Biochemist: How does a small protein grip an exposed strand, with backbone groups that need hydrogen bonds and neighbouring side chains that range from oily to charged? That is the problem on the sensory rhodopsin transducer from Chloroflexota.

The target sequence is MSPDGAAVWFIPDAYLARPAGDDPVYKNHEAICILNTTDADADIRLDLYFADREPVEDVRITVSAKRCVHVRMDDPAQIGGCVIPFDTPYGVRVRSSVPIIVQYSRMYATTHNISLMTTMAHAVD

The starting binder, a 67-residue minibinder, is GEAEYARRGREIARERLREFGANPDTIVIVGFPEPDPEYGILVYEFVFDADARLLSARRFPLSERPR

In silico complex, binder last:
Amino acid sequence: MSPDGAAVWFIPDAYLARPAGDDPVYKNHEAICILNTTDADADIRLDLYFADREPVEDVRITVSAKRCVHVRMDDPAQIGGCVIPFDTPYGVRVRSSVPIIVQYSRMYATTHNISLMTTMAHAVD
Amino acid sequence: GEAEYARRGREIARERLREFGANPDTIVIVGFPEPDPEYGILVYEFVFDADARLLSARRFPLSERPR
């Protein structure tokens, strides 16, 4: 039987735009949505890759068994204290101890409109 | 109005799709908040696919954000 999801996922085009203004809800941000349908906690390692600097590897988070979480990349507390530089293109490798399903989202907020882009991460079996 | 927001929403979606690497399952959602005497803030929401084709359009008060 095939597992639900995969153990390794890639997001090659991530970008955290610097927020404009101080609106706590409608501000530029990114999220990695992780679905763990298994009976075991998912031990996640995030590896961040940049065009012009060394990668930041082994950023650790946990997604409990049978849970779906939205991991905010703009909140260091949710990503092990890691601070994502604003306005800097980067890629993400997501490694998991159990099969998971990963979606990526990016929000742009202006004074006149909000736009949210979502896509599935690329899974490697 | 709704028609103008739909046109502007598609232009925004096309811009976002140009900025993001092509992935055929990409979804772009564009929202236009607008003051409303009855609801405070009314949101016009438009959902586009990776070809900037409109998948859905809806309107809701910000306080009653749909699921």
């Amino acid at each position: 039987m095939s597992p639900d999801g995969a153990a390794v996922w890639f997001i090659p085009d991530a970008y955290l735009a610097r927020p404009a203004g101080d609106d706590p809800v409608y501000k530029n941000h990114e999220a990695i949505c992780i679905l763990n349908t298994t009976d075991a906690d998912a031990d996640i390692r995030l590896d961040l890759y940049f065009a012009d600097r060394e990668p930041v590897e082994d950023v650790r988070i946990t997604v409990s068994a049978k849970r779906c979480v939205h991991v905010r990349m703009d909140d260091p507390a949710q990503i092990g204290g890691c601070v994502i530089p604003f306005d800097t293109p980067y890629g993400v490798r997501v490694r998991s101890s159990v099969p998971i399903i990963v979606q990526y989202s990016r929000m742009y907020a202006t004074t006149h409109n909000i736009s949210l882009m979502t896509t599935m991460a690329h899974a490697v079996d | 109005g709704e028609a103008e927001y739909a046109r502007r929403g598609r232009e925004i979606a096309r811009e976002r799709l140009r900025e993001f690497g092509a992935n055929p399952d990409t979804i772009v959602i564009v929202g236009f908040p607008e003051p409303d005497p009855e609801y405070g803030i009314l949101v016009y929401e438009f959902v586009f696919d990776a070809d900037a084709r409109l998948l859905s359009a809806r309107r809701f008060p910000l306080s009653e954000r749909p699921r």

Structural biologist: The binder's first strand pairs with target I114, L116 and T118, its first helix lies over target Y104, R106, Y108 and M117, and the connecting loop meets target T119 and M120. All structures and binding changes here are computational predictions, not observations. Each trial is compared with the reference, the best design so far.

Biochemist: The first trial is F20V/D25N. Binder F20 rests against target D13, Y104, R106, M117 and T119, while D25 hydrogen-bonds to target T119 and the M120 backbone.

Structural biologist: Predicted binding is reduced, and no reliable pose emerges. Valine may be too small to replace the ring, though either substitution could be responsible.

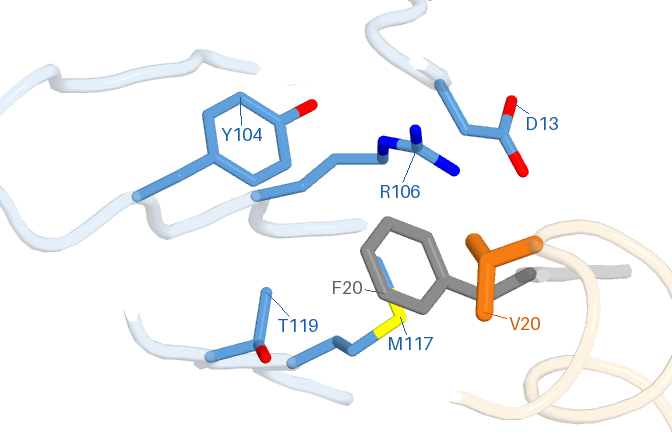
F20V beside target D13, Y104, R106, M117 and T119, with the old side chain gray, the new one orange and target residues blue. In every panel, a dashed line is a polar contact in that particular model; the discussion ignores those that don't recur across predictions.

Biochemist: What about D25S/G31Q? Binder G31 pairs with target I114 through its backbone.

Structural biologist: Predicted binding is improved, making this the reference. Serine keeps aspartate's hydrogen bonds and glutamine keeps the pairing. Binder T26 gains a bond to target T119, while I12 leaves target N113. Replacing glycine may steady the strand, but the credit is shared.

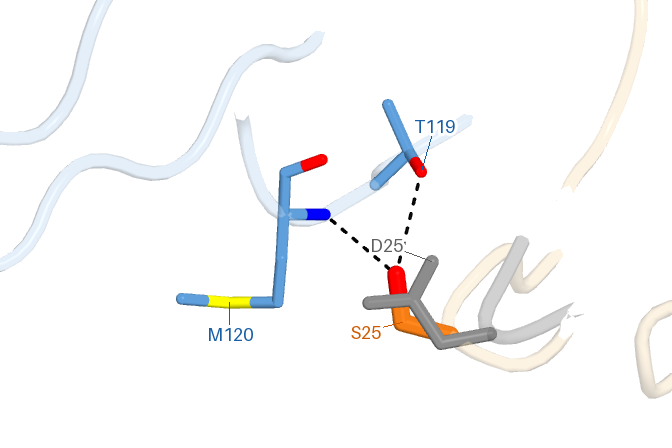
D25S with target T119 and M120.

Biochemist: Next is R16Y/S25Q/I29Y. Binder R16 touches target Y108 and M117 and hydrogen-bonds to S115. S25 holds the target's T119 and M120, and I29 pairs with and leans on its L116.

Structural biologist: Predicted binding is greatly reduced, with no dependable pose. Three parts of the interface change together, so the cause is unresolved.

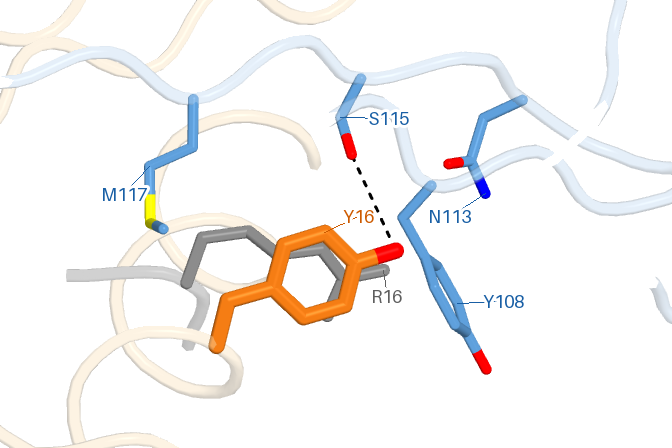
R16Y near target Y108, N113, S115 and M117.

Biochemist: And P33Y? The proline only grazes target H112 and N113.

Structural biologist: This improves predicted binding and is carried forward. Tyrosine lies against target T111, H112 and N113 and forms a backbone hydrogen bond with H112. Unlike proline it has a backbone NH, which probably helps extend the pairing. Binder R65 and P66 also pick up target Y26.

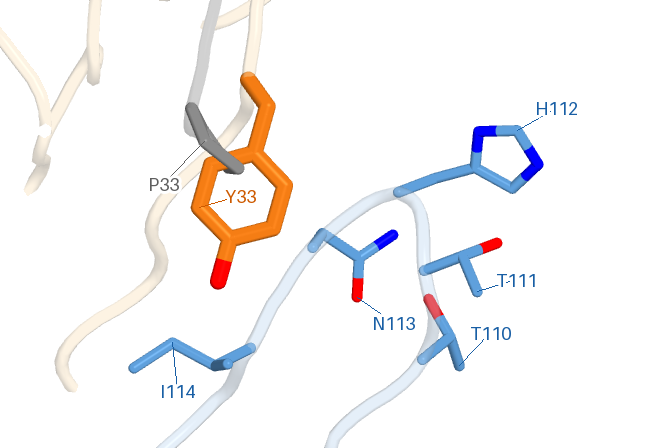
P33Y alongside target T110 to I114.

Biochemist: Binder I27 pairs with target T118. What does I27F do?

Structural biologist: Predicted binding is essentially unchanged, so isoleucine stays. Phenylalanine makes the same backbone bond, suggesting that the main chain does the work here.

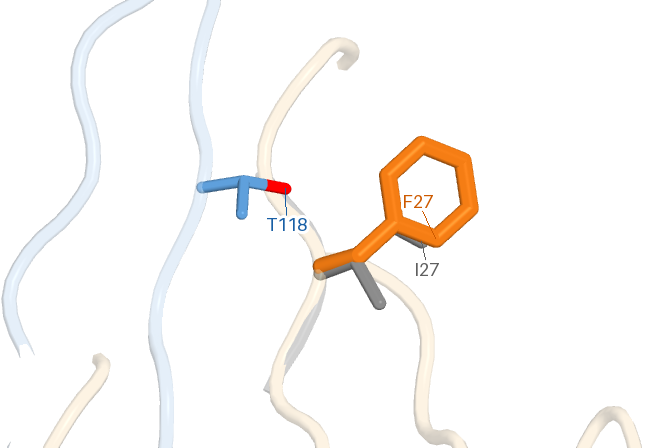
I27F opposite target T118.

Biochemist: Now G21K/T26Q/R65V. Binder G21 brushes target D13, T26 hydrogen-bonds to target T119, and R65 rests on target Y26.

Structural biologist: A large reduction in predicted binding follows, and the pose is uncertain. The loop may need glycine's flexibility or threonine's hydroxyl, but neither is tested alone.

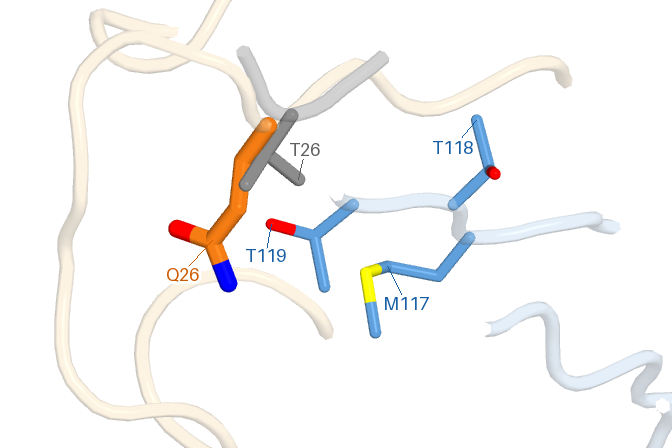
T26Q near target M117, T118 and T119.

Biochemist: How does S25L fare? The serine bonds to target T119 and the M120 backbone.

Structural biologist: Predicted binding is sharply reduced. Leucine still touches target M120, but both hydrogen bonds disappear. This spot seems to need a polar partner, which hydrocarbon cannot supply.

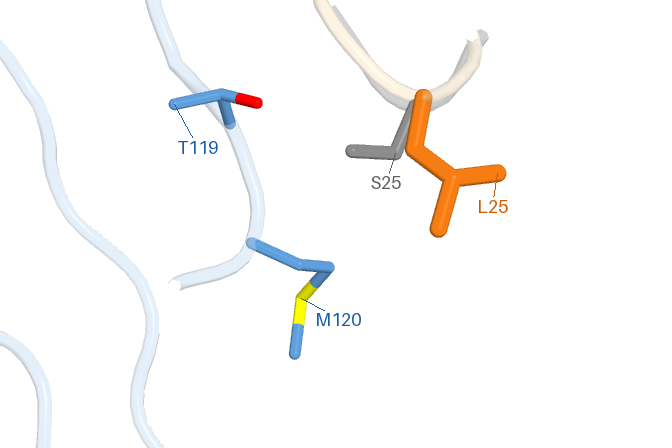
S25L with target T119 and M120.

Biochemist: Take R16E/Y33F/A50Y. Binder R16 contacts target Y108, S115 and M117, Y33 covers target T111 to N113, and A50 has no lasting contact.

Structural biologist: Together they reduce predicted binding. Glutamate keeps target Y108 and S115 but loses M117. Phenylalanine retains the backbone bond while trading target T111 and H112 packing for Y26 and I114, and binder Y50 makes no steady contact. Either loss of packing could matter.

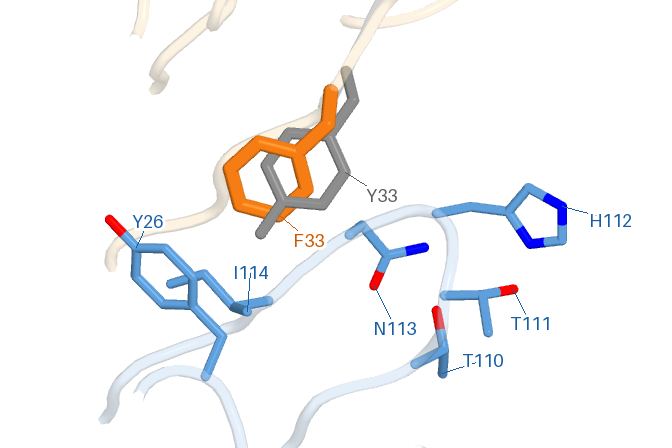
Y33F among target Y26 and T110 to I114.

Biochemist: What of R16M alone, replacing the arginine that bonds to target S115?

Structural biologist: Predicted binding is reduced. Methionine touches target Y108, S115 and M117 but makes no hydrogen bond, which plausibly accounts for the cost.

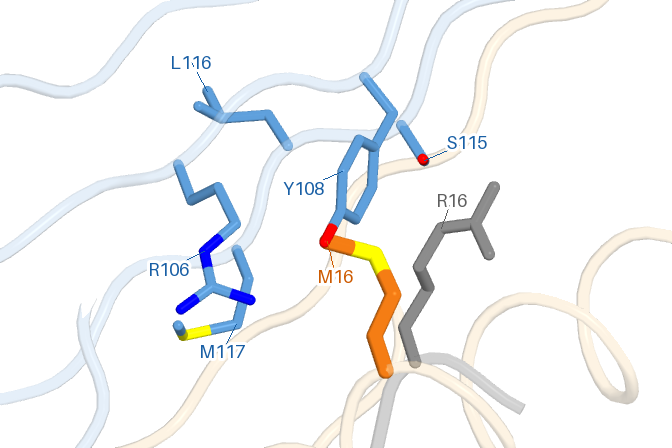
R16M near target R106, Y108, S115, L116 and M117.

Biochemist: And Y33M, where the ring lies along target T111 to N113?

Structural biologist: It reduces predicted binding. Methionine touches only target I114, and the backbone bond to H112 goes. An available NH is apparently insufficient; the ring may hold the strand's end in place.

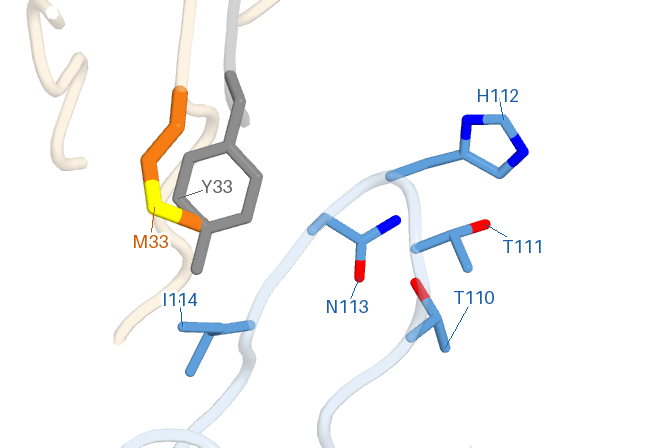
Y33M alongside target T110 to I114.

Biochemist: Consider I12V/V28A/Q31E. Binder I12 skims target N113 and S115, V28 touches target M117, and Q31 pairs with and rests on target I114.

Structural biologist: Predicted binding is much reduced. The substituted residues keep most contacts, but binder Y33 loses its packing against target T111 and H112. Smaller side chains or the new charge might unsettle the strand.

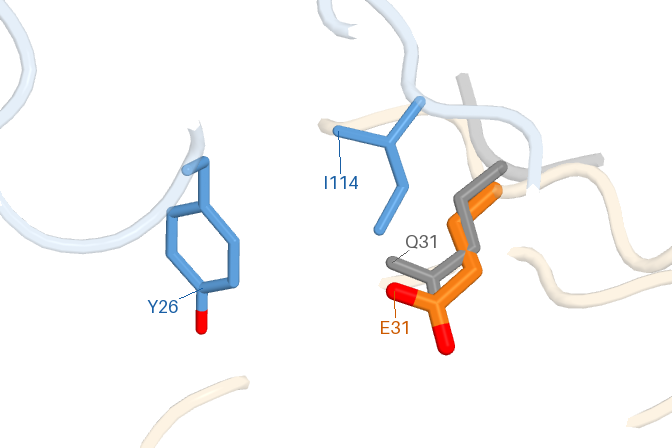
Q31E with target Y26 and I114.

Biochemist: Then S25T/V28H, at the binder's contacts with target T119, M120 and M117?

Structural biologist: The pair reduces predicted binding greatly. Both keep their contacts, but the pose shifts: binder R16 loses target S115 and M117, and F20 loses target Y104. Added bulk at either position may displace the helix.

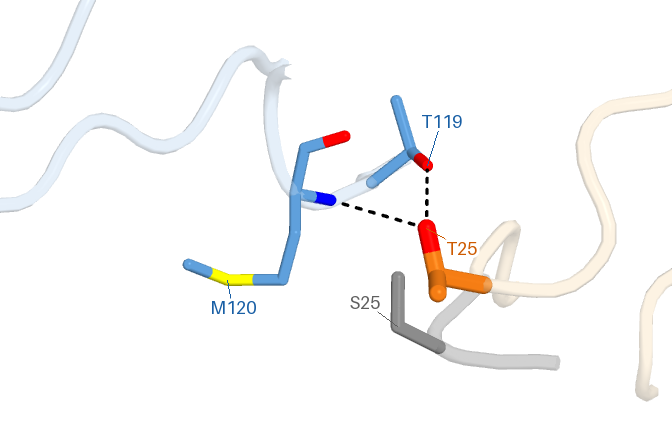
S25T with target T119 and M120.

Biochemist: What about I27Y/Y33F? Binder I27 pairs with target T118, and Y33 covers target T111 to N113.

Structural biologist: Here predicted binding is reduced. Binder Y27 adds packing on target T118, while F33 again swaps target T111 and H112 packing for Y26 and I114. The binder's tail also releases target Y26. Tyrosine's hydroxyl may help orient ring 33, though Y33F never appears alone.

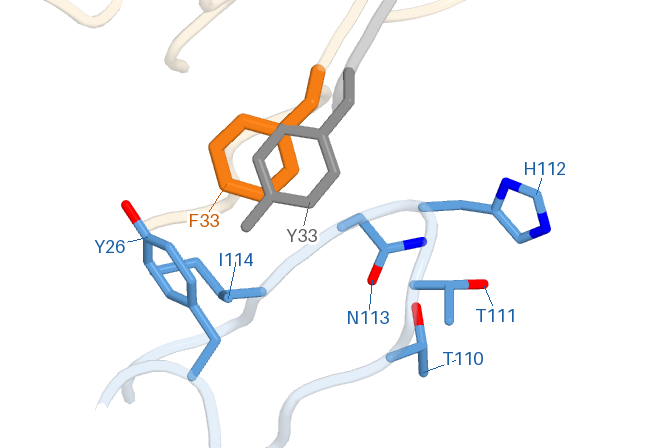
Y33F among target Y26 and T110 to I114.

Biochemist: Next comes N23S/F32Y/P66L. Binder N23 hydrogen-bonds to target T119, F32 touches target N113, and P66's backbone bonds to target Y26.

Structural biologist: Predicted binding is strongly reduced. The first two contacts survive, but leucine loses the third, and binder Y33 slips off the side of target T111 and H112. That slip may contribute, but no single substitution can be blamed.

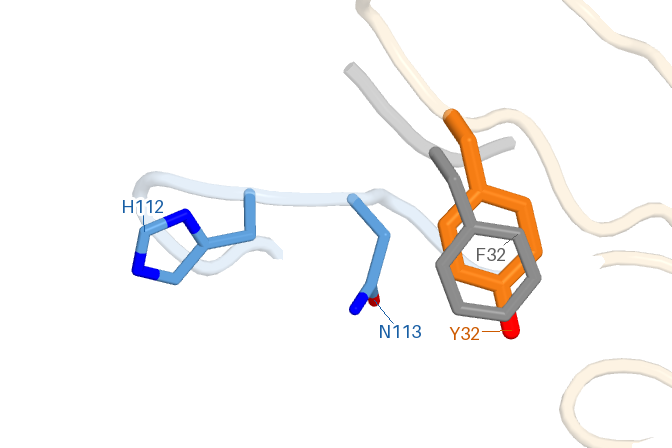
F32Y beside target H112 and N113.

Biochemist: And R16W? The arginine spans target Y108, S115 and M117.

Structural biologist: Predicted binding is improved, and this becomes the reference. Tryptophan keeps those contacts, including the S115 hydrogen bond, and adds target R106. Binder E19 forms a salt bridge with R106, though it also nears the like-charged target D13. The indole probably suits the patch by combining a broad face with an NH donor, while removing a positive charge near R106.

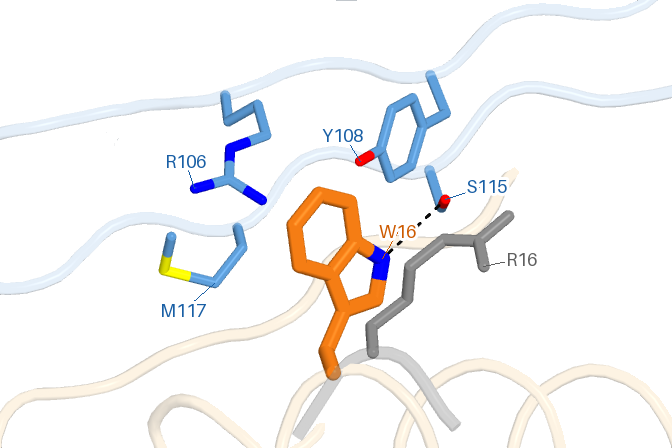
R16W with target R106, Y108, S115 and M117.

Biochemist: How about V28L/I29D? Binder V28 now lightly touches target L116 and M117, while I29 pairs with and leans on L116.

Structural biologist: Predicted binding is greatly reduced, leaving no trustworthy pose. Aspartate is a poor strand former and puts charge beside a leucine, although V28L may also contribute.

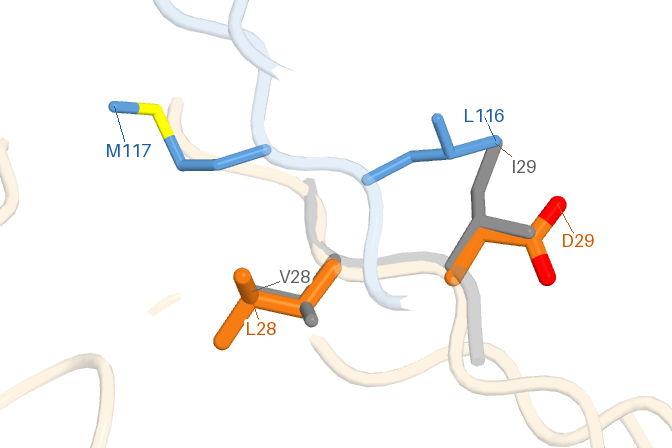
I29D and V28L opposite target L116 and M117.

Biochemist: Now I29T/F32L/P66R, whose old residues meet target L116, N113 and Y26 respectively.

Structural biologist: These improve predicted binding, and all three join the reference. Threonine keeps the pairing but not the packing on target L116, leucine still touches target N113, and arginine has no stable contact. Threonine's branching suits a strand, but the contacts do not explain the gain.

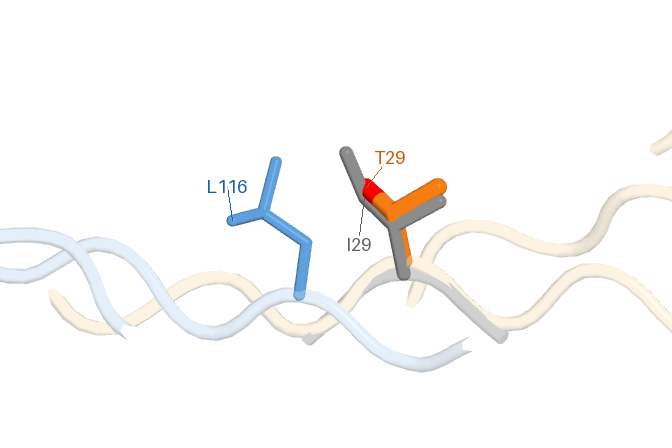
I29T opposite target L116.

Biochemist: What does W16L do? The tryptophan covers target R106, Y108, S115 and M117.

Structural biologist: It reduces predicted binding substantially. Leucine reaches only target Y108 and loses the S115 hydrogen bond. Hydrophobicity without reach or a donor seems inadequate.

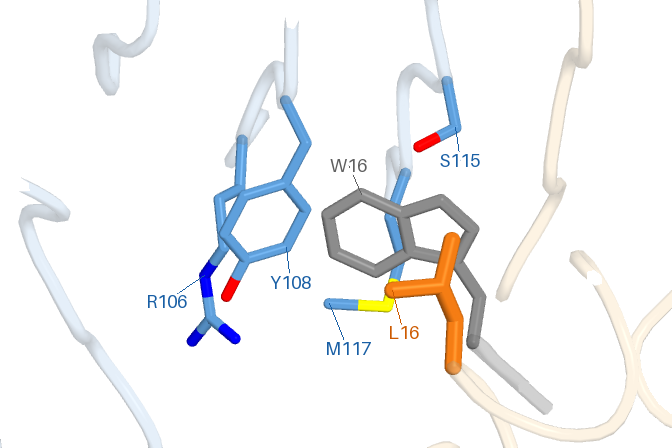
W16L near target R106, Y108, S115 and M117.

Biochemist: And W16Y/F20K/I27T? Binder W16 covers that same patch, F20 touches target D13, Y104, R106 and M117, and I27 pairs with target T118.

Structural biologist: Predicted binding is heavily reduced, with no credible pose. Lysine replaces a ring with positive charge near target R106, a possible cause, but the effects cannot be separated.

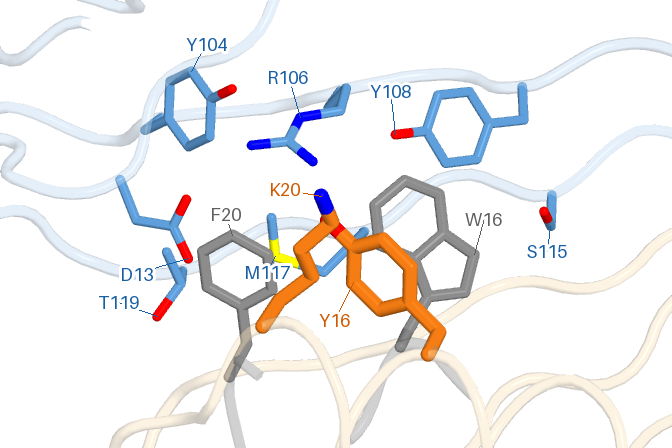
W16Y and F20K, overlaid on the reference pose, with target D13, Y104, R106, Y108, S115, M117 and T119.

Biochemist: Which design is best overall?

Structural biologist: The one carrying R16W/D25S/I29T/G31Q/F32L/P33Y/P66R. Its predicted binding is greatly improved over the start, and its interface is modelled with confidence.

Its sequence is GEAEYARRGREIAREWLREFGANPSTIVTVQLYEPDPEYGILVYEFVFDADARLLSARRFPLSERRR

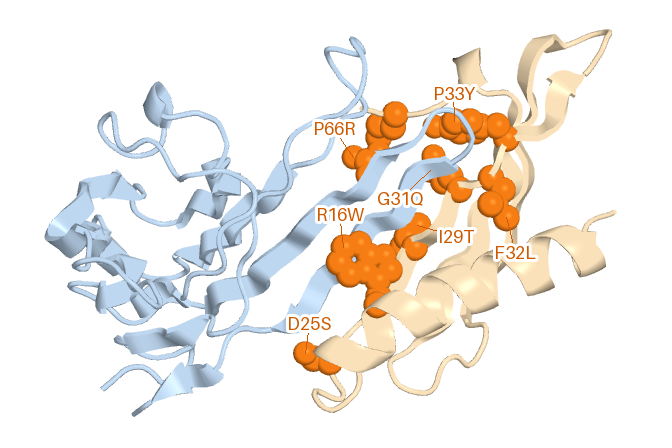
The final complex, target pale blue and binder pale orange, with side chains that differ from the start as orange spheres.

Biochemist: So what does this target want from a binder?

Structural biologist: The predictions favor a strand whose positions 27, 29, 31 and 33 pair with target T118, L116, I114 and H112, ending in a tyrosine against target T111 to N113. On the helix they favor tryptophan at 16, for breadth and a hydrogen bond to target S115, with phenylalanine at 20 over target Y104 and M117 and glutamate at 19 facing target R106. The loop does best with small polar residues, N23, S25 and T26, bonding to target T119 and M120.

They argue against aliphatic replacements at 16, 25 and 33. Acidic residues at 29 or 31, and replacing F20 or V28, also look risky, although that evidence comes only from combined substitutions.